Mutating a minibinder against a Panacea domain-containing protein

The target was a Panacea domain-containing protein from Agathobaculum.

Target sequence: MYTAKQVSRYIINKRSVDRRPIGNLTLQNLLYLVWIEYHKRENTRLFDDRIYAWQFGPVVPEVYYDYCAYGGMDIDRRYERDEIGIAEADMAILNASLAKYLDCSVSQLVSMTHEREKPWYQIYVKLGRIRQEIPFSLIEQMECGKPICN

Starting binder sequence: MFKSPEEILDLLENPDYSKLDMDIPEFFFKKITELRKIMKKQGISKETQEKFLERHKDILKNHMEKEDNQ

Modelled complex:
Amino acid sequence: MYTAKQVSRYIINKRSVDRRPIGNLTLQNLLYLVWIEYHKRENTRLFDDRIYAWQFGPVVPEVYYDYCAYGGMDIDRRYERDEIGIAEADMAILNASLAKYLDCSVSQLVSMTHEREKPWYQIYVKLGRIRQEIPFSLIEQMECGKPICN
Amino acid sequence: MFKSPEEILDLLENPDYSKLDMDIPEFFFKKITELRKIMKKQGISKETQEKFLERHKDILKNHMEKEDNQ
Repeated sequence: MYTAKQVSRYIINKRSVDRRPIGNLTLQNLLYLVWIEYHKRENTRLFDDRIYAWQFGPVVPEVYYDYCAYGGMDIDRRYERDEIGIAEADMAILNASLAKYLDCSVSQLVSMTHEREKPWYQIYVKLGRIRQEIPFSLIEQMECGKPICN
Repeated sequence: MFKSPEEILDLLENPDYSKLDMDIPEFFFKKITELRKIMKKQGISKETQEKFLERHKDILKNHMEKEDNQ
């Protein structure tokens, strides 16, 4: 089990190595998407940091605040290995997950997370619960292929 | 409309919630982006920009915690 901060540092570093640096909004969408991909692969939660339905999409607020000062600009931080702490086997899973979204623009990622059939839309739009938590059980049911009637 | 970095910081420090057409985090995102672009265009070094913005890193967090108490 990692923190969302550990995972965010990994994503930032990996995207820098891939020469595809990202801003905070892309980071938040990627945090959400890799959480889902990791869950599909490992059948466990990548992090326990709560995910909230903000206007821009699903957000982990403590990570958002870390990079708020960049606004929409690319995050140019680099992190040492001991600042991240992701196990080698999980790096391989995260790399495969991130590769799926490498060529996506920020607006494409936002469109994916805002789809009518997705958890963010359910909380933010259908229920009108602005900036409220998106329960992990809802994400698991709607995104991770967990059957309702099993 | 061109704004000075000082004007944008004042808006971030003292937002008029009654005039916002978006949520507070999205307002901050937009205004900090504008601020960074202006400072870059003026030739302000990245180090100076980061020191300047570090002083204000908790403003959004404080606003969000204040709203959560409603």

All structures and binding outcomes here are computational predictions, and none comes from an experiment.

The first mutant was D23F+L60M. The binder's loop residue D23 had formed a salt bridge with target R131 and hydrogen bonds to Q55 and Y124, while L60, on helix 3, lay against target Y64, Y65 and C68. Predicted engagement of the target fell sharply relative to the starting design, which remained the baseline. No reliable complex emerged. Phenylalanine cannot form a salt bridge, but either mutation could have been responsible.

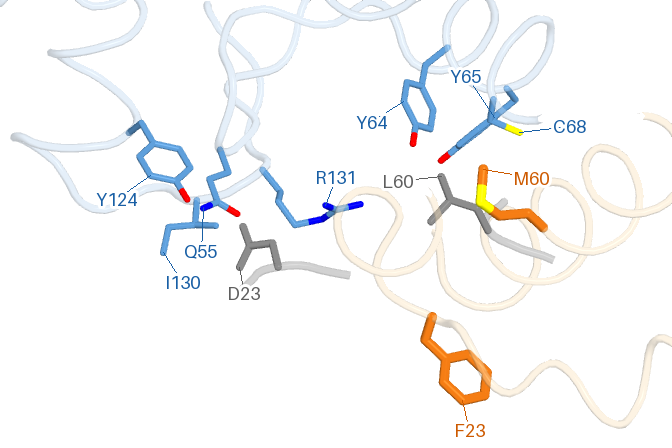
D23F+L60M near target R131, Q55, Y64 and Y65, with old side chains in gray, new ones in orange and target residues in blue. Here and below, any dashes link polar atoms that lie close in one sampled model; the discussion ignores those that don't recur across predictions.

F29Q+K61L changed a helix 2 ring that touched target L25, F56, G71 and G72, and a helix 3 lysine that paired with target E62 and leaned on Y65. Predicted binding went far down, with no dependable placement of the binder. A nonpolar contact and a charge pair had been removed together, so their costs could not be separated.

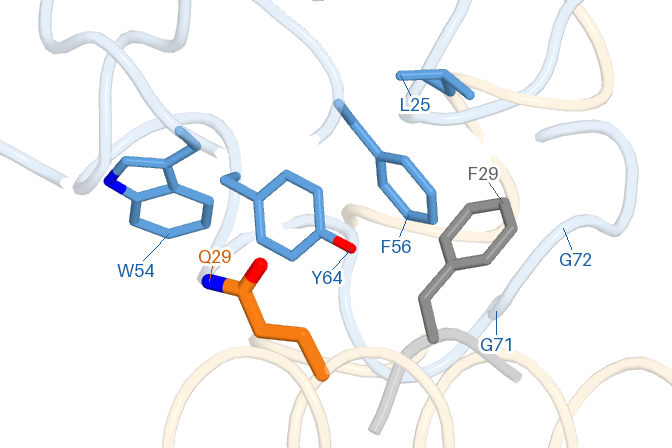
F29Q overlaid on the baseline pose, near target L25, F56, G71 and G72.

R36T+L60S shortened the helix 2 arginine resting on target M73 and put a small polar residue where leucine had met the target's tyrosines. This mutant was predicted to bind much worse and had no convincing pose. Both substitutions plausibly left target surface uncovered.

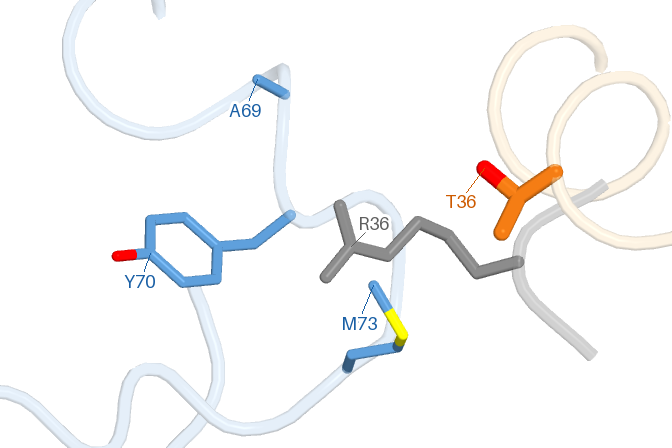
R36T beside target A69, Y70 and M73.

T33I replaced a helix 2 threonine that hydrogen-bonded to the backbone of target G72. Modelled engagement dropped steeply, and the binding mode became uncertain. Isoleucine has no hydroxyl and is bulkier, either of which might matter so close to the target's main chain.

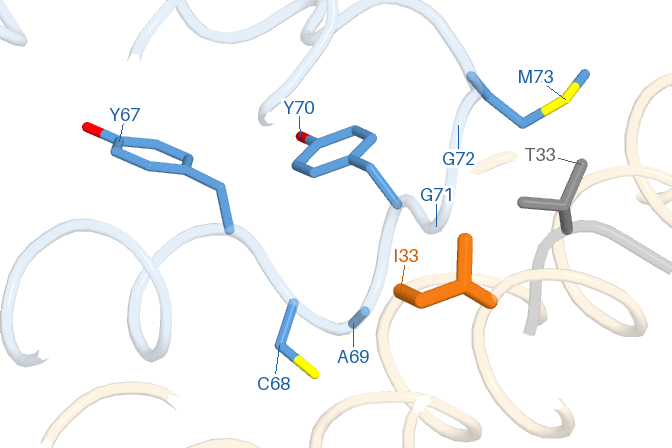
T33I overlaid on the baseline pose, by target G71, G72 and M73.

R36A trimmed the arginine on target M73 with no accompanying mutation. Computed binding went down heavily, again without a trustworthy complex. The arginine evidently mattered in itself, perhaps through its reach or its charged tip.

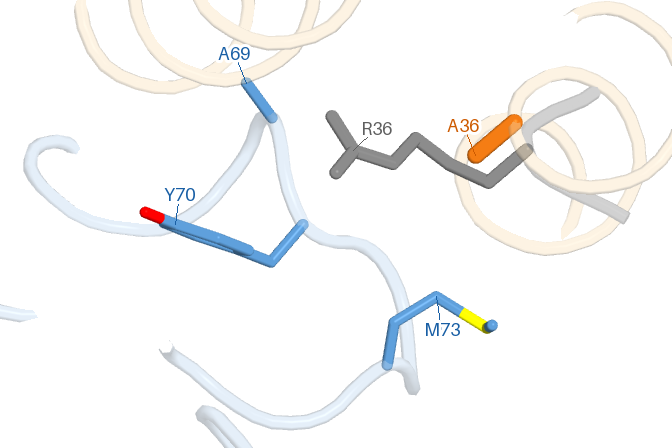
R36A overlaid on the baseline pose, near target A69, Y70 and M73.

L60F+N62R put a ring in place of the leucine against target Y64, Y65 and C68, and changed a helix 3 asparagine that had no consistent target contact. The mutant was predicted to bind better, and both mutations entered the baseline. F60 kept the leucine's partners and also reached target W54, while R62 made no lasting contact. A better fit among aromatic residues seemed the likely reason, although neither mutation was tested alone. Binder K57 gained contact with target C68, and both the T33 hydrogen bond and a salt bridge from binder K46 to target D76 disappeared, so neither was indispensable here.

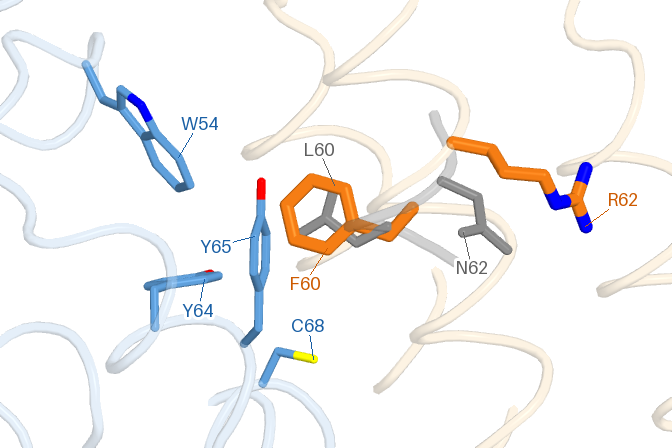
L60F+N62R, shown with target W54, Y64, Y65 and C68.

I32A shortened a helix 2 side chain that now touched target A69. Predicted engagement was essentially unchanged, and the baseline was kept. Alanine still reached A69, and the T33 hydrogen bond returned as a few other contacts slipped. The extra bulk of isoleucine apparently contributed little.

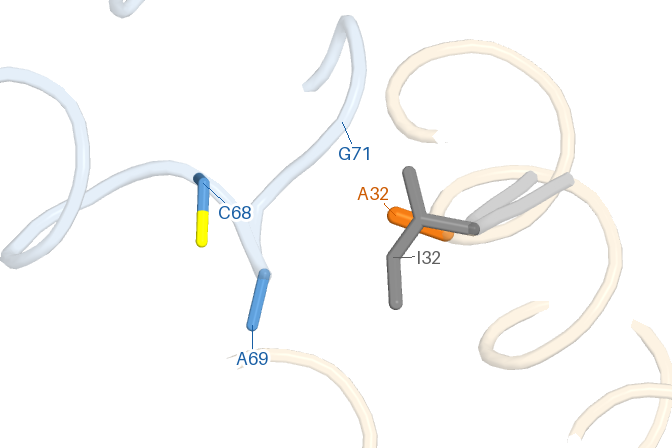
I32A beside target C68, A69 and G71.

D23Y+L53Y introduced tyrosines at the aspartate paired with target R131 and at a helix 3 leucine resting on target A69. Predicted binding went far down, and the binder found no reliable position. Loss of the charge pair, crowding at A69, or both could have accounted for it.

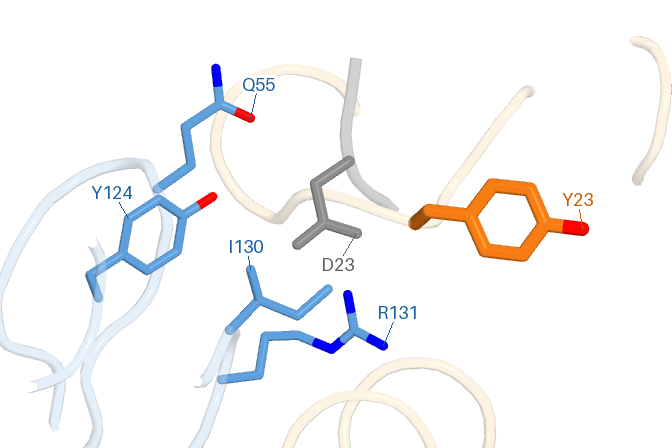
D23Y overlaid on the baseline pose, near target Q55, Y124 and R131.

P25A+K61R altered the helix 2 proline nestled against target W54, F56 and R131, along with the lysine at target E62 and Y65. The mutant was expected to bind much worse. R61 preserved the lysine's contacts, whereas A25 retained only W54. That cast suspicion on the loss of proline without isolating it.

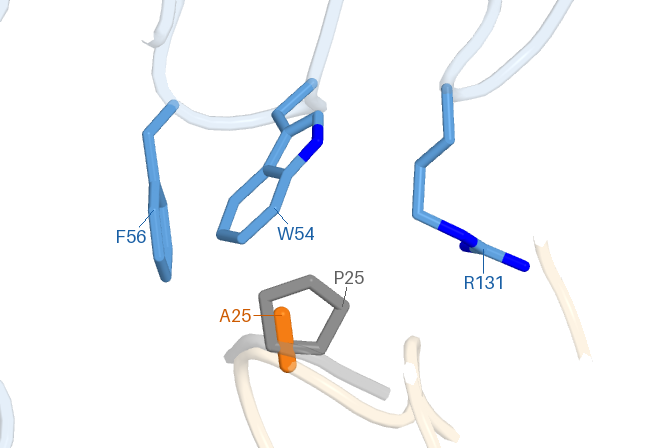
P25A with target W54, F56 and R131.

D23N+F29L neutralized the aspartate facing target R131 and shrank the ring lying on target F56, G71 and G72. Modelled engagement waned. N23 hydrogen-bonded to target Q55 but lacked the salt bridge, L29 touched only G71, and binder E26 lost its close contacts with target Q55 and F56. The new hydrogen bond apparently did not make up for these losses.

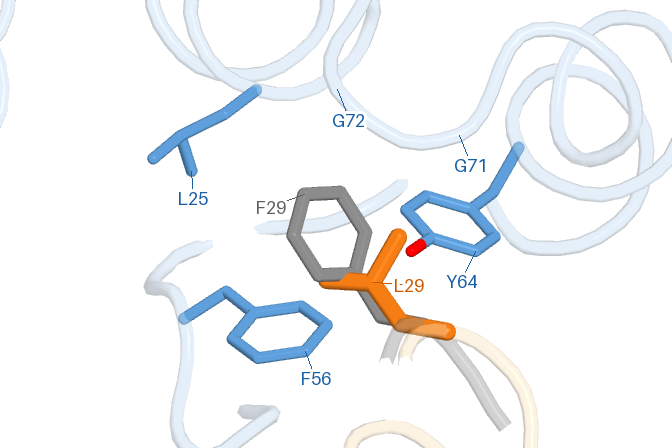
F29L near target F56, G71 and G72.

F60A+K61F removed the ring among target W54, Y64, Y65 and C68 and placed one next door, where lysine had paired with target E62. Computed binding went down drastically, leaving no credible pose. The relocated ring probably could not fill the vacated space, and the salt bridge was forfeited too.

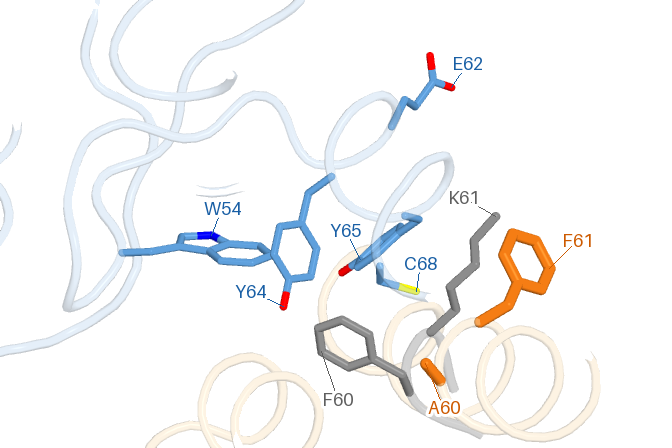
F60A+K61F with target W54, E62, Y64, Y65 and C68.

P25A+R36M changed the proline at target W54, F56 and R131 together with the arginine, which in this baseline both touched target M73 and hydrogen-bonded to the backbone of A69. The mutant was predicted to bind far worse, and its placement was unresolved. Either the missing proline ring or the missing hydrogen bond might have been enough.

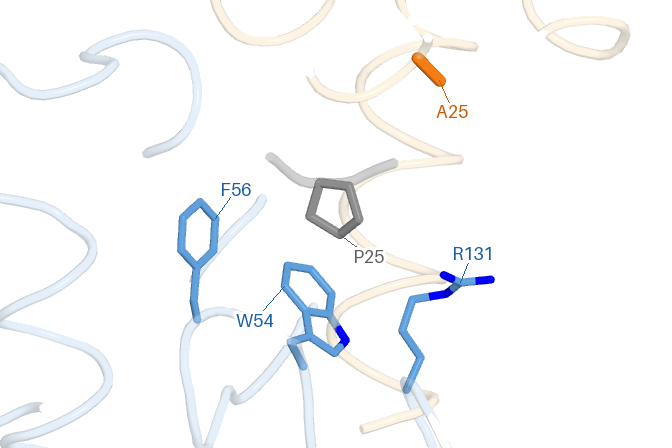
P25A overlaid on the baseline pose, near target W54, F56 and R131.

K57Y replaced a helix 3 lysine lying along target Y65 and C68. Predicted engagement fell steeply, with no well-defined complex. A rigid ring may not have fitted where the flexible chain did, or the positive charge may have been useful near the target's acidic D66.

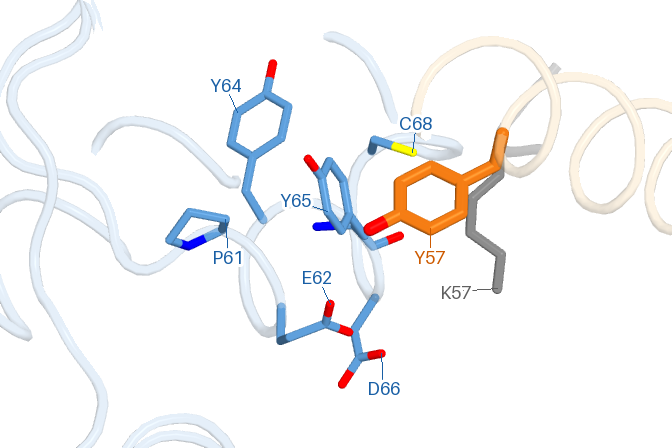
K57Y overlaid on the baseline pose, by target Y65, D66 and C68.

F29N+L53G took away the ring on target F56, G71 and G72 and the leucine side chain on target A69. Computed binding stayed about level, and the baseline stood. N29 touched only G71 and G53 merely grazed A69, but binder H56 moved against target C68 and K57 formed a salt bridge with target D66. These gains may have compensated. At least in combination, neither large side chain was required.

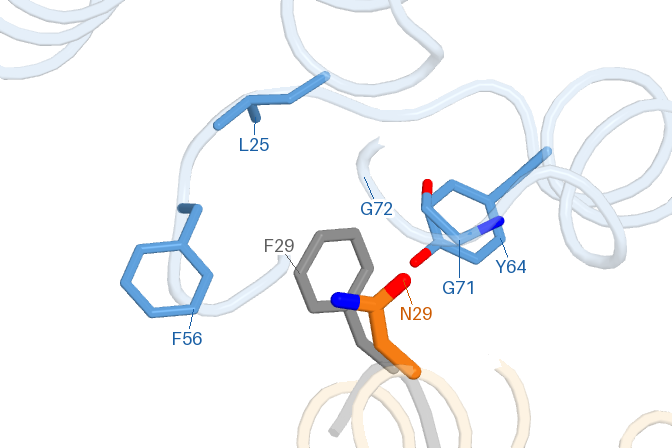
F29N near target F56, G71 and G72.

F29I+M64D changed the same ring and a helix 3 methionine that contacted target W54 and R131. This mutant was expected to bind much worse and yielded no dependable pose. Since position 29 had just tolerated asparagine, a carboxylate against the tryptophan was the more suspicious change, though branched isoleucine could also have fitted badly.

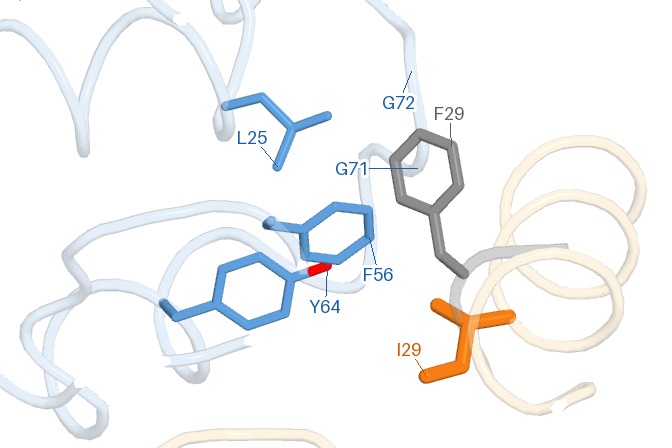
F29I overlaid on the baseline pose, near target F56, G71 and G72.

P25F enlarged the proline at target W54, F56 and R131. Modelled engagement declined greatly. F25 touched target W54, F56 and Y64 but not R131, and binder D23 also sat less snugly against that arginine. Together with the alanine mutants, this suggested that proline's compact shape or backbone constraint mattered more than nonpolar area.

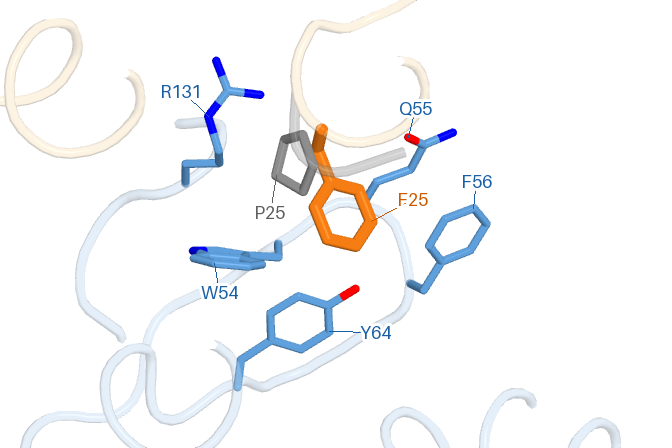
P25F among target W54, F56, Y64 and R131.

R36M, now on its own, replaced the arginine at target M73 and the A69 backbone. Predicted binding went far down. Methionine still touched M73 but could not donate the hydrogen bond. A long nonpolar chain was thus insufficient, which pointed to the guanidinium group and agreed with the alanine and threonine mutants.

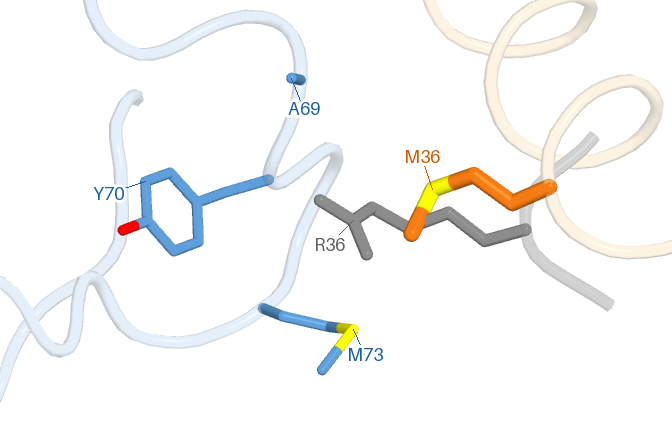
R36M beside target A69, Y70 and M73.

H56F changed a helix 3 histidine that only brushed target C68. The mutant was predicted to bind better and became the baseline. The binder's new F56 lay against target C68 and A69, while binder K57 reached A69 and I32 regained G71. The less polar ring probably covered this patch more effectively, enough to outweigh a few lost contacts and the approach of binder E65 to the like-charged target E62.

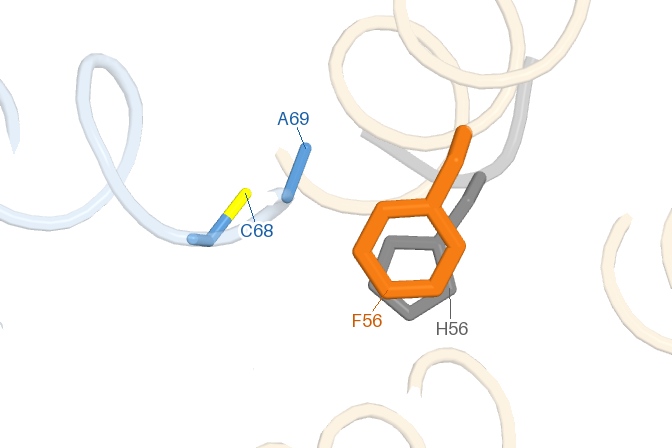
H56F against target C68 and A69.

The best design therefore carried H56F+L60F+N62R. It was predicted to bind far better than the starting design, with a confidently modelled interface.

Final binder sequence: MFKSPEEILDLLENPDYSKLDMDIPEFFFKKITELRKIMKKQGISKETQEKFLERFKDIFKRHMEKEDNQ

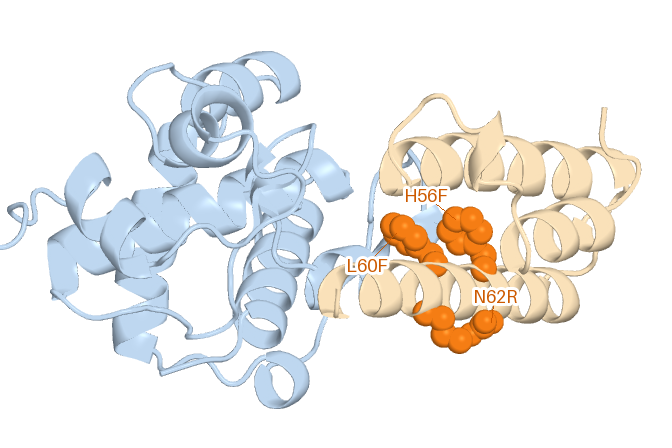
The final complex, with the target in pale blue, the binder in pale orange and the side chains that differ from the start as orange spheres.

Overall, the predictions favored nonpolar coverage of target W54, Y64, Y65, C68 and A69 by the binder's helix 3, with phenylalanine at 56 and 60 and methionine at 64. The support for F56 was direct, whereas F60 arrived alongside R62, which had no consistent contact. They also favored proline at binder position 25 against target W54 and R131, arginine at 36 for target M73 and the A69 backbone, and a flexible lysine at 57. On the weaker evidence of double mutants, the charge pairs from binder D23 to target R131 and from binder K61 to target E62 were worth keeping; binder E67 also paired with R131 but was never varied.

Binder position 32 tolerated alanine, and 29 and 53 could be made smaller together. The predictions argued against a bulky ring at 25 or 57, against stripping the polar tip from 36, against isoleucine at 33 in the starting design and, less certainly, against small residues at 60 or an acid at 64.